# Side chains at an interface: a minibinder and an RCK C-terminal domain-containing protein

Target, an RCK C-terminal domain-containing protein: MARPWEADPKTGFKRRLGVSPQDLGVTTDNPDCPDIWELENGDVAVIGRDLTDSLGRRLPDGVSIGTDERLVVIPRSMLIAAKGYIPSV

Starting binder, 89 residues: SREAIEEAADDKLEKAAPIRREIAGIAERRRGDPRAARLRERGREVMARIVRLNEAILREDDSGERARLTRELDRSLVELERIAEEIAQ

The site centres on the target's helical residues R76 to Y85, alongside a stretch from R16 to G25. From the binder's first helix, D10, E14 and R20 form salt bridges with target R76, K83 and D23, while L13, A17, P18 and R21 rest against the target's helix. From its second helix, M47 and V51 meet target L24, and N54 and L58 meet target R76.

Every structure and outcome here is a computed prediction, untested by experiment. Each candidate is built from the best design so far, the incumbent, and compared with it.

## 1. L13G

What's the verdict on L13G?

Prediction: Unfavourable, with much weaker binding. In the incumbent, L13 lies against target S77 and I80. Glycine leaves no side chain to cover them, and the model cannot place the binder with confidence. Lost hydrophobic packing is a likely cause, perhaps compounded by glycine's tendency to loosen helices.

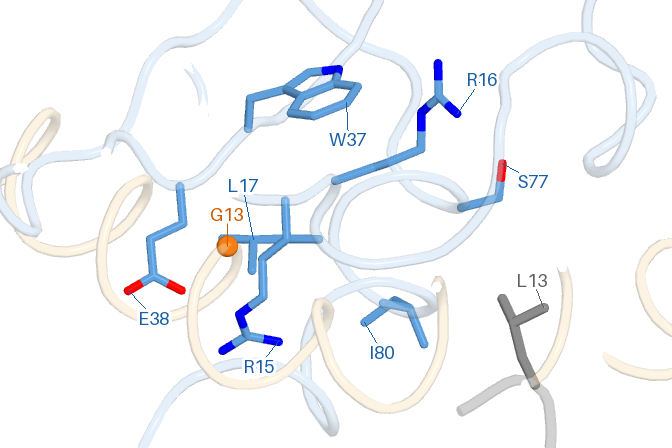
L13G overlaid on the incumbent's pose near target S77 and I80, with the old side chain gray, the new orange and target residues blue. Dashes in these pictures mark polar contacts in a single prediction; the description keeps to bonds found in a majority of the models.

## 2. D10S/E14F

How would D10S/E14F change the interaction with the target?

Prediction: It would weaken it greatly. These mutations remove the first-helix carboxylates that pair with target R76 and K83, and no reliable pose emerges. Neither serine nor phenylalanine can form a salt bridge, though we cannot tell which change matters more.

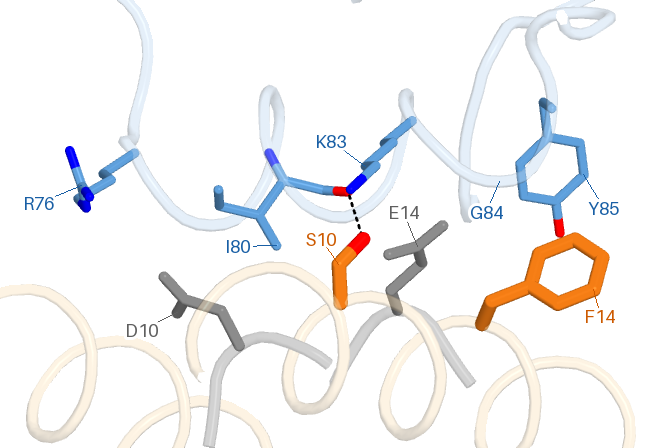
D10S/E14F with target R76, I80, K83, G84 and Y85.

## 3. P18G/A48G

Would P18G/A48G bind the target less well than the incumbent?

Prediction: Yes, less well. Binder position 18 goes from resting on target Y85 to grazing it, and position 48 loses its faint contact with target L24. Two glycines may cost both contact surface and helix stability.

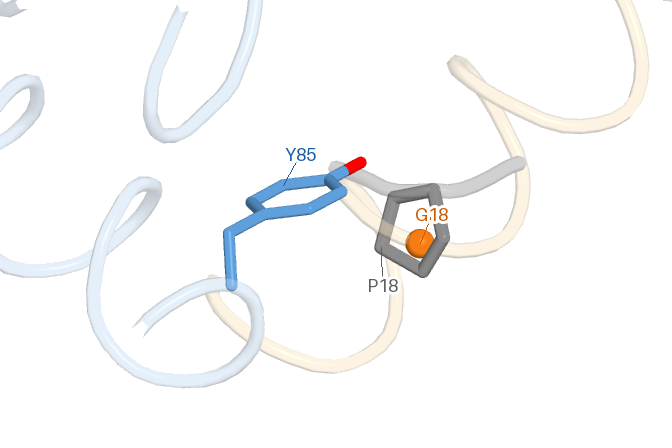
P18G beside target Y85.

## 4. L13I/E14D

Up, down or flat: how does L13I/E14D affect binding?

Prediction: Down, sharply. Binder I13 still covers target S77 and I80 and adds A81. The shorter D14 keeps the salt bridge to target K83 but loses glutamate's packing and backbone hydrogen bond at G84. Reduced reach may matter, as may the poorer helix-forming tendency of both new residues.

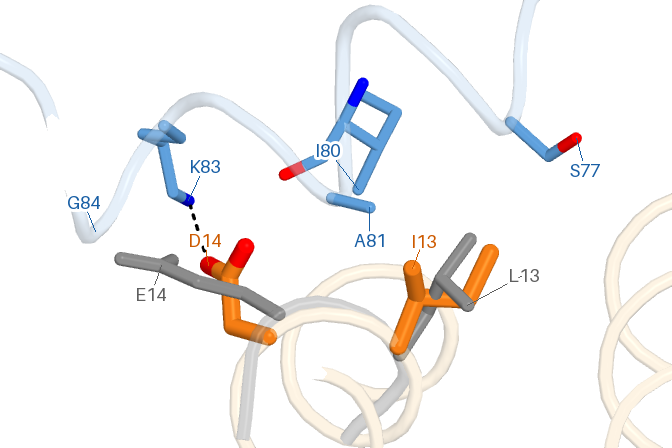
L13I/E14D with target S77, I80, A81, K83 and G84.

## 5. R20I/R40Q

What's the verdict on R20I/R40Q?

Prediction: Favourable, as binding improves. Binder position 20 gives up its salt bridge to target D23 but still packs against V19 and D23. Position 40, on the second helix, only brushes D23 before and after, and binder E14 stops packing against target G84. A compact hydrophobic residue may suit the surface by V19, although the two mutations share the credit. This candidate becomes the incumbent.

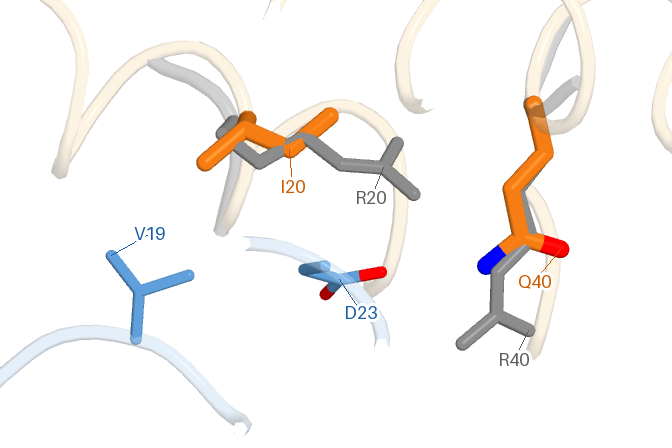
R20I/R40Q with target V19 and D23.

## 6. A24E

How would A24E change the interaction with the target?

Prediction: It would weaken it considerably. Binder A24, on the first helix, only just reaches target D23. Glutamate presses against that residue, bringing two negative charges together. Their repulsion probably outweighs the packing that binder P18 and R21 gain on target Y85 and V19.

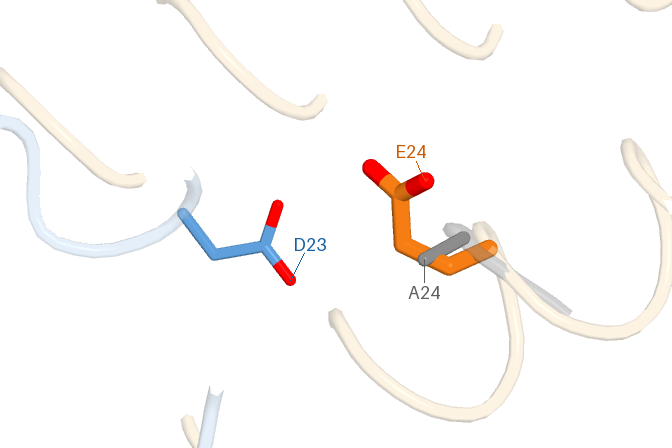
A24E beside target D23.

## 7. L13W/M47W

Would L13W/M47W bind the target less well than the incumbent?

Prediction: Yes, far less well. Binder L13 sits on target S77 and I80, and binder M47 on target L24. With tryptophan at both positions, the binder has no dependable placement. The large rings may not fit between the proteins, and either could be responsible.

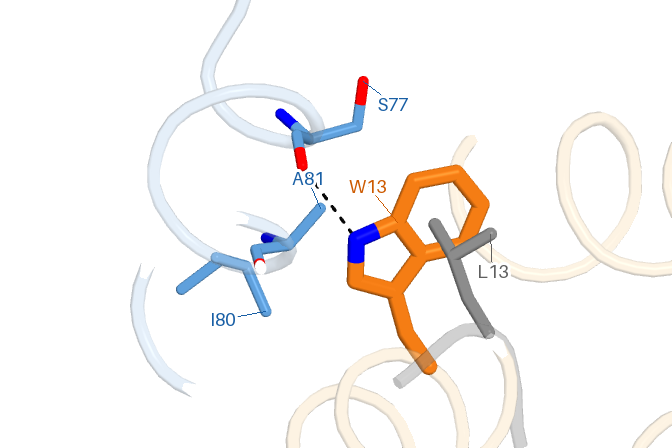
L13W with target S77, I80 and A81.

## 8. P18L/N54Y

Up, down or flat: how does P18L/N54Y affect binding?

Prediction: Down, by a wide margin. Binder L18 meets target G84, whereas proline skimmed Y85. Binder Y54 keeps asparagine's hydrogen bond to target R76 and adds packing on R76 and S77, while binder R44 reaches target Q22. However, binder V51 leaves target L24 and S77, and R21 loses its hydrogen bond to target G18. The added bulk seems to displace existing contacts.

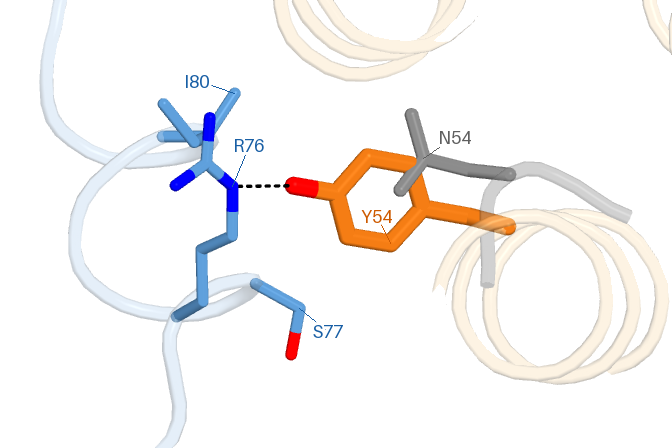
N54Y with target R76, S77 and I80.

## 9. E14Q/P18K

What's the verdict on E14Q/P18K?

Prediction: Unfavourable, with weaker binding. Binder Q14 still touches target K83 and adds I80, K18 grazes target Y85 as proline did, and R44 gains target Q22. The contacts offer little explanation, but removing an acid and adding a base may be unwelcome near the target's positive K83.

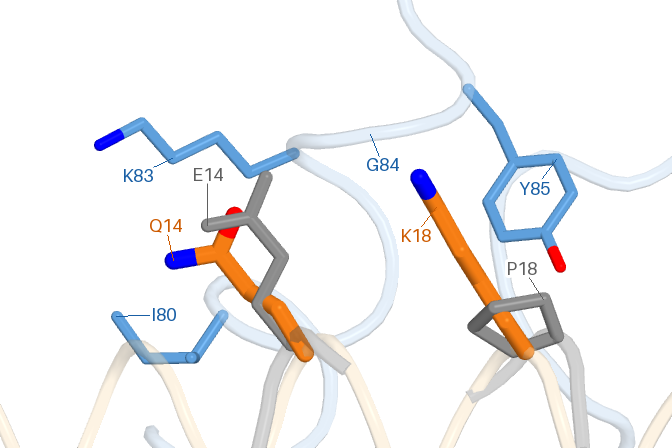
E14Q/P18K with target I80, K83, G84 and Y85.

## 10. E14D/R21W

How would E14D/R21W change the interaction with the target?

Prediction: It would weaken it severely. In the incumbent, E14 lies against target K83, while R21 hydrogen-bonds to the backbone of target R16 and G18 and rests on Y85. The candidate's pose is too uncertain to read. Tryptophan cannot reproduce arginine's spread of hydrogen-bond donors, but the shortened acid may also contribute.

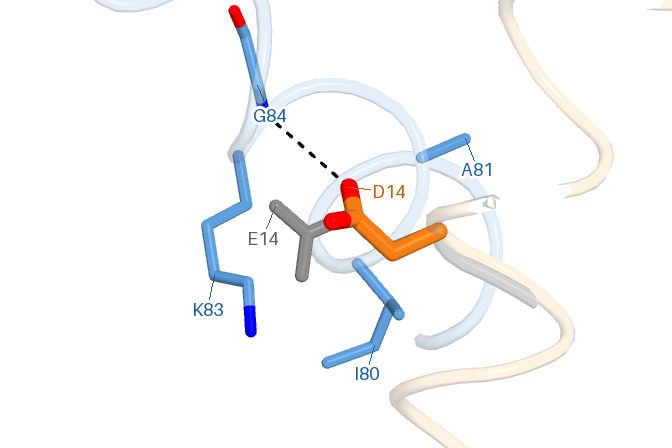
E14D with target I80, A81, K83 and G84.

## 11. V51F

Would V51F bind the target less well than the incumbent?

Prediction: Yes, much less well. Phenylalanine keeps valine's contacts with target L24 and S77 and extends to P75, and binder E14 gains target I80. Meanwhile, binder N54 switches its hydrogen bond from target R76 to S77. The ring appears to force a less comfortable fit despite touching more of the target.

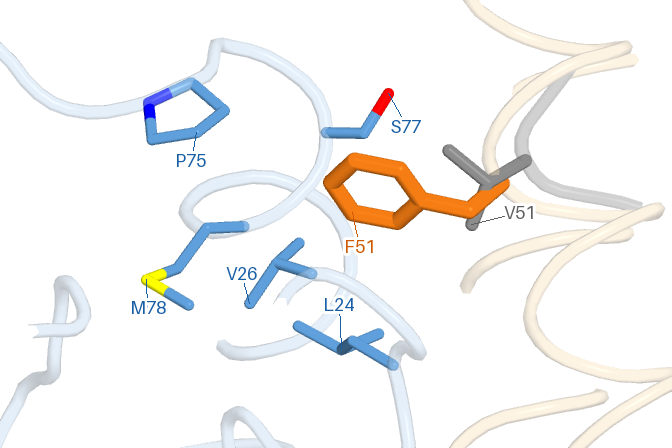
V51F with target L24, V26, P75, S77 and M78.

## 12. M47E

Up, down or flat: how does M47E affect binding?

Prediction: Down, steeply. Binder M47 offers target L24 a flexible, nonpolar partner, and with glutamate the model settles on no trustworthy pose. A carboxylate is probably costly beside both that leucine and the target's acidic D23.

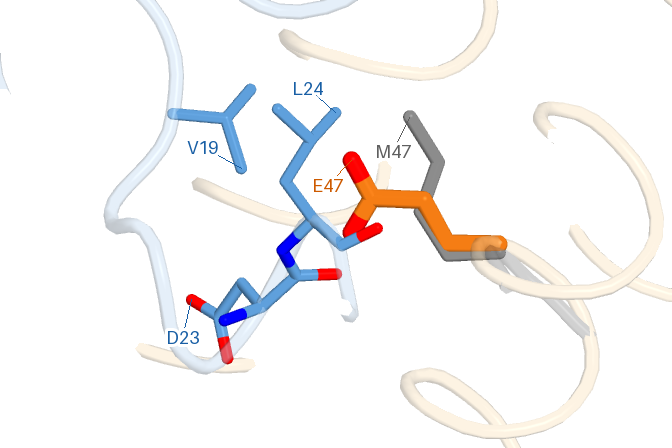
M47E overlaid on the incumbent's pose, with target V19, D23 and L24.

## 13. A48I

What's the verdict on A48I?

Prediction: Favourable, with stronger binding. Alanine scarcely reaches target L24 and G25, whereas isoleucine packs against G25. Along the same helix, binder R52 gains a hydrogen bond to the G25 backbone and R44 meets target Q22, although M47 eases off target L24. Glycine leaves its backbone exposed, and isoleucine plausibly fills the space above it. This candidate becomes the incumbent, retaining R20I/R40Q.

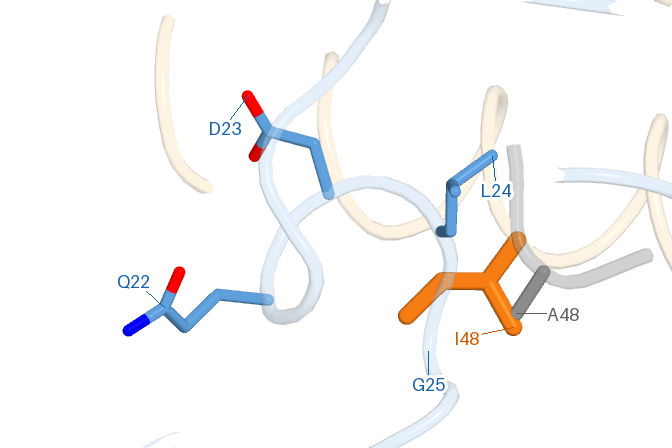
A48I with target Q22, D23, L24 and G25.

## 14. I20H/M47N

How would I20H/M47N change the interaction with the target?

Prediction: It would weaken it markedly. Binder H20 hydrogen-bonds to target D23 but loses isoleucine's contact with V19. Binder N47 bonds to the D23 backbone, where methionine lightly touched D23 and L24. Binder E14 and R21 gain packing, while R44 leaves target Q22. The new hydrogen bonds may not repay the cost of stripping water from polar groups.

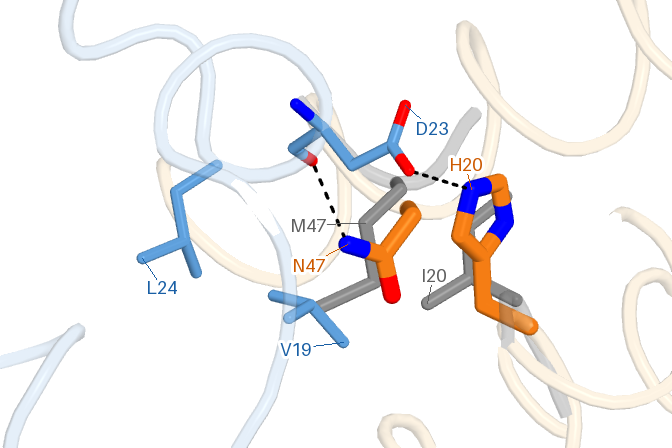
I20H/M47N with target V19, D23 and L24.

## 15. E14D

Would E14D alone bind the target less well than the incumbent?

Prediction: Yes, far less well. Both acids pack against target K83 and form a salt bridge with it, so the contacts do not explain the loss. Aspartate's shorter reach or weaker helix preference might. This mutation could therefore account for much of the decline in candidates 4 and 10.

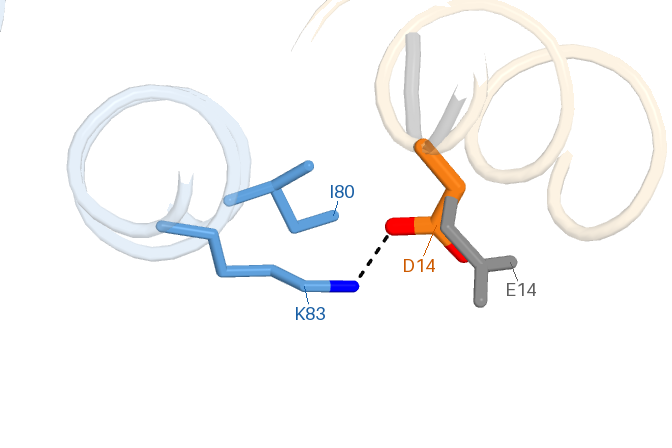
E14D with target I80 and K83, the incumbent overlaid on the candidate's pose.

## 16. R21A

Up, down or flat: how does R21A affect binding?

Prediction: Down, substantially. Alanine gives up arginine's hydrogen bonds to the backbone of target R16 and G18, and merely skims V19 and Y85. On the second helix, binder R44 and R52 also lose their contacts with target Q22 and G25. This suggests that R21 helps seat the whole binder.

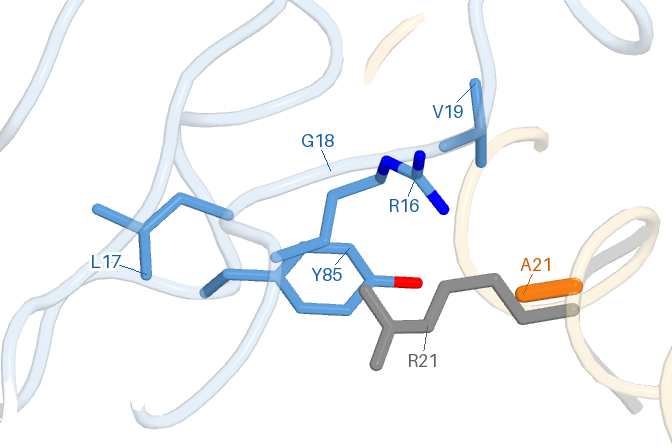
R21A with target R16, L17, G18, V19 and Y85.

## 17. P18I

What's the verdict on P18I?

Prediction: Unfavourable, with far weaker binding. Isoleucine packs against target Y85, which the incumbent's proline only brushes, so contacts alone leave the result unexplained. Every candidate replacing P18 fares worse, hinting that proline helps shape the first helix.

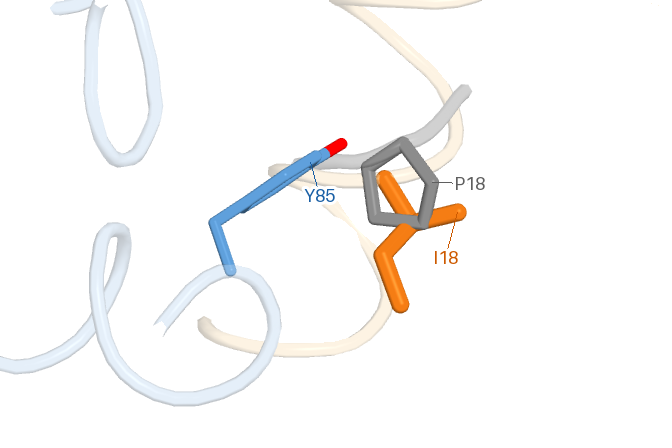
P18I beside target Y85.

## 18. I20H

How would I20H alone change the interaction with the target?

Prediction: It would weaken it greatly. Histidine again gains a hydrogen bond to target D23 and loses V19. Extra packing by binder E14, P18 and R21 on target G84, Y85 and V19 does not compensate. Since arginine and isoleucine both reach V19, covering that valine from position 20 appears more valuable than a polar bond to D23.

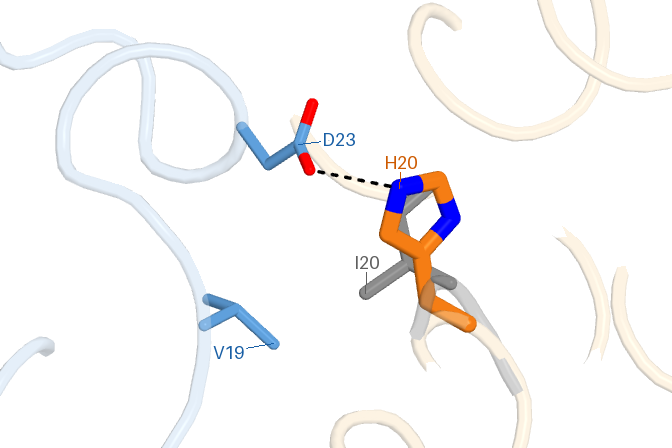
I20H with target V19 and D23.

## The final design and what the target wants

The best design is candidate 13, carrying R20I/R40Q/A48I. It has a confidently modelled interface and is predicted to bind far better than the starting binder.

Final binder: SREAIEEAADDKLEKAAPIIREIAGIAERRRGDPRAARLQERGREVMIRIVRLNEAILREDDSGERARLTRELDRSLVELERIAEEIAQ

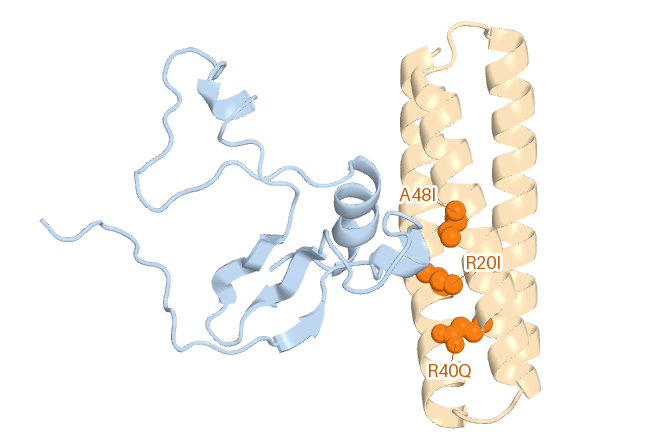
The final complex, with the target pale blue, the binder pale orange and side chains that differ from the start as orange spheres.

On the binder's first helix, the predictions favor acids facing target R76 and K83: D10 and, specifically, glutamate at 14. They favor leucine at 13 against target S77 and I80, proline at 18, isoleucine at 20 over target V19, and arginine at 21 to bond with the target's backbone. Binder A17 rests on target A81, though no candidate tests it.

On the second helix, they favor moderate hydrophobic side chains, M47, I48 and V51, around target L24 and G25. Binder R44 pairs with target D23, R52 bonds to the backbone of target G25, and L58 rests on target R76, all likewise untested.

The predictions discourage acids near target D23, glycine at binder position 13, an aromatic ring at 51, and polar replacements for I20 or M47. Against this target, they favor side chains that fit the existing arrangement over ones that simply add contacts.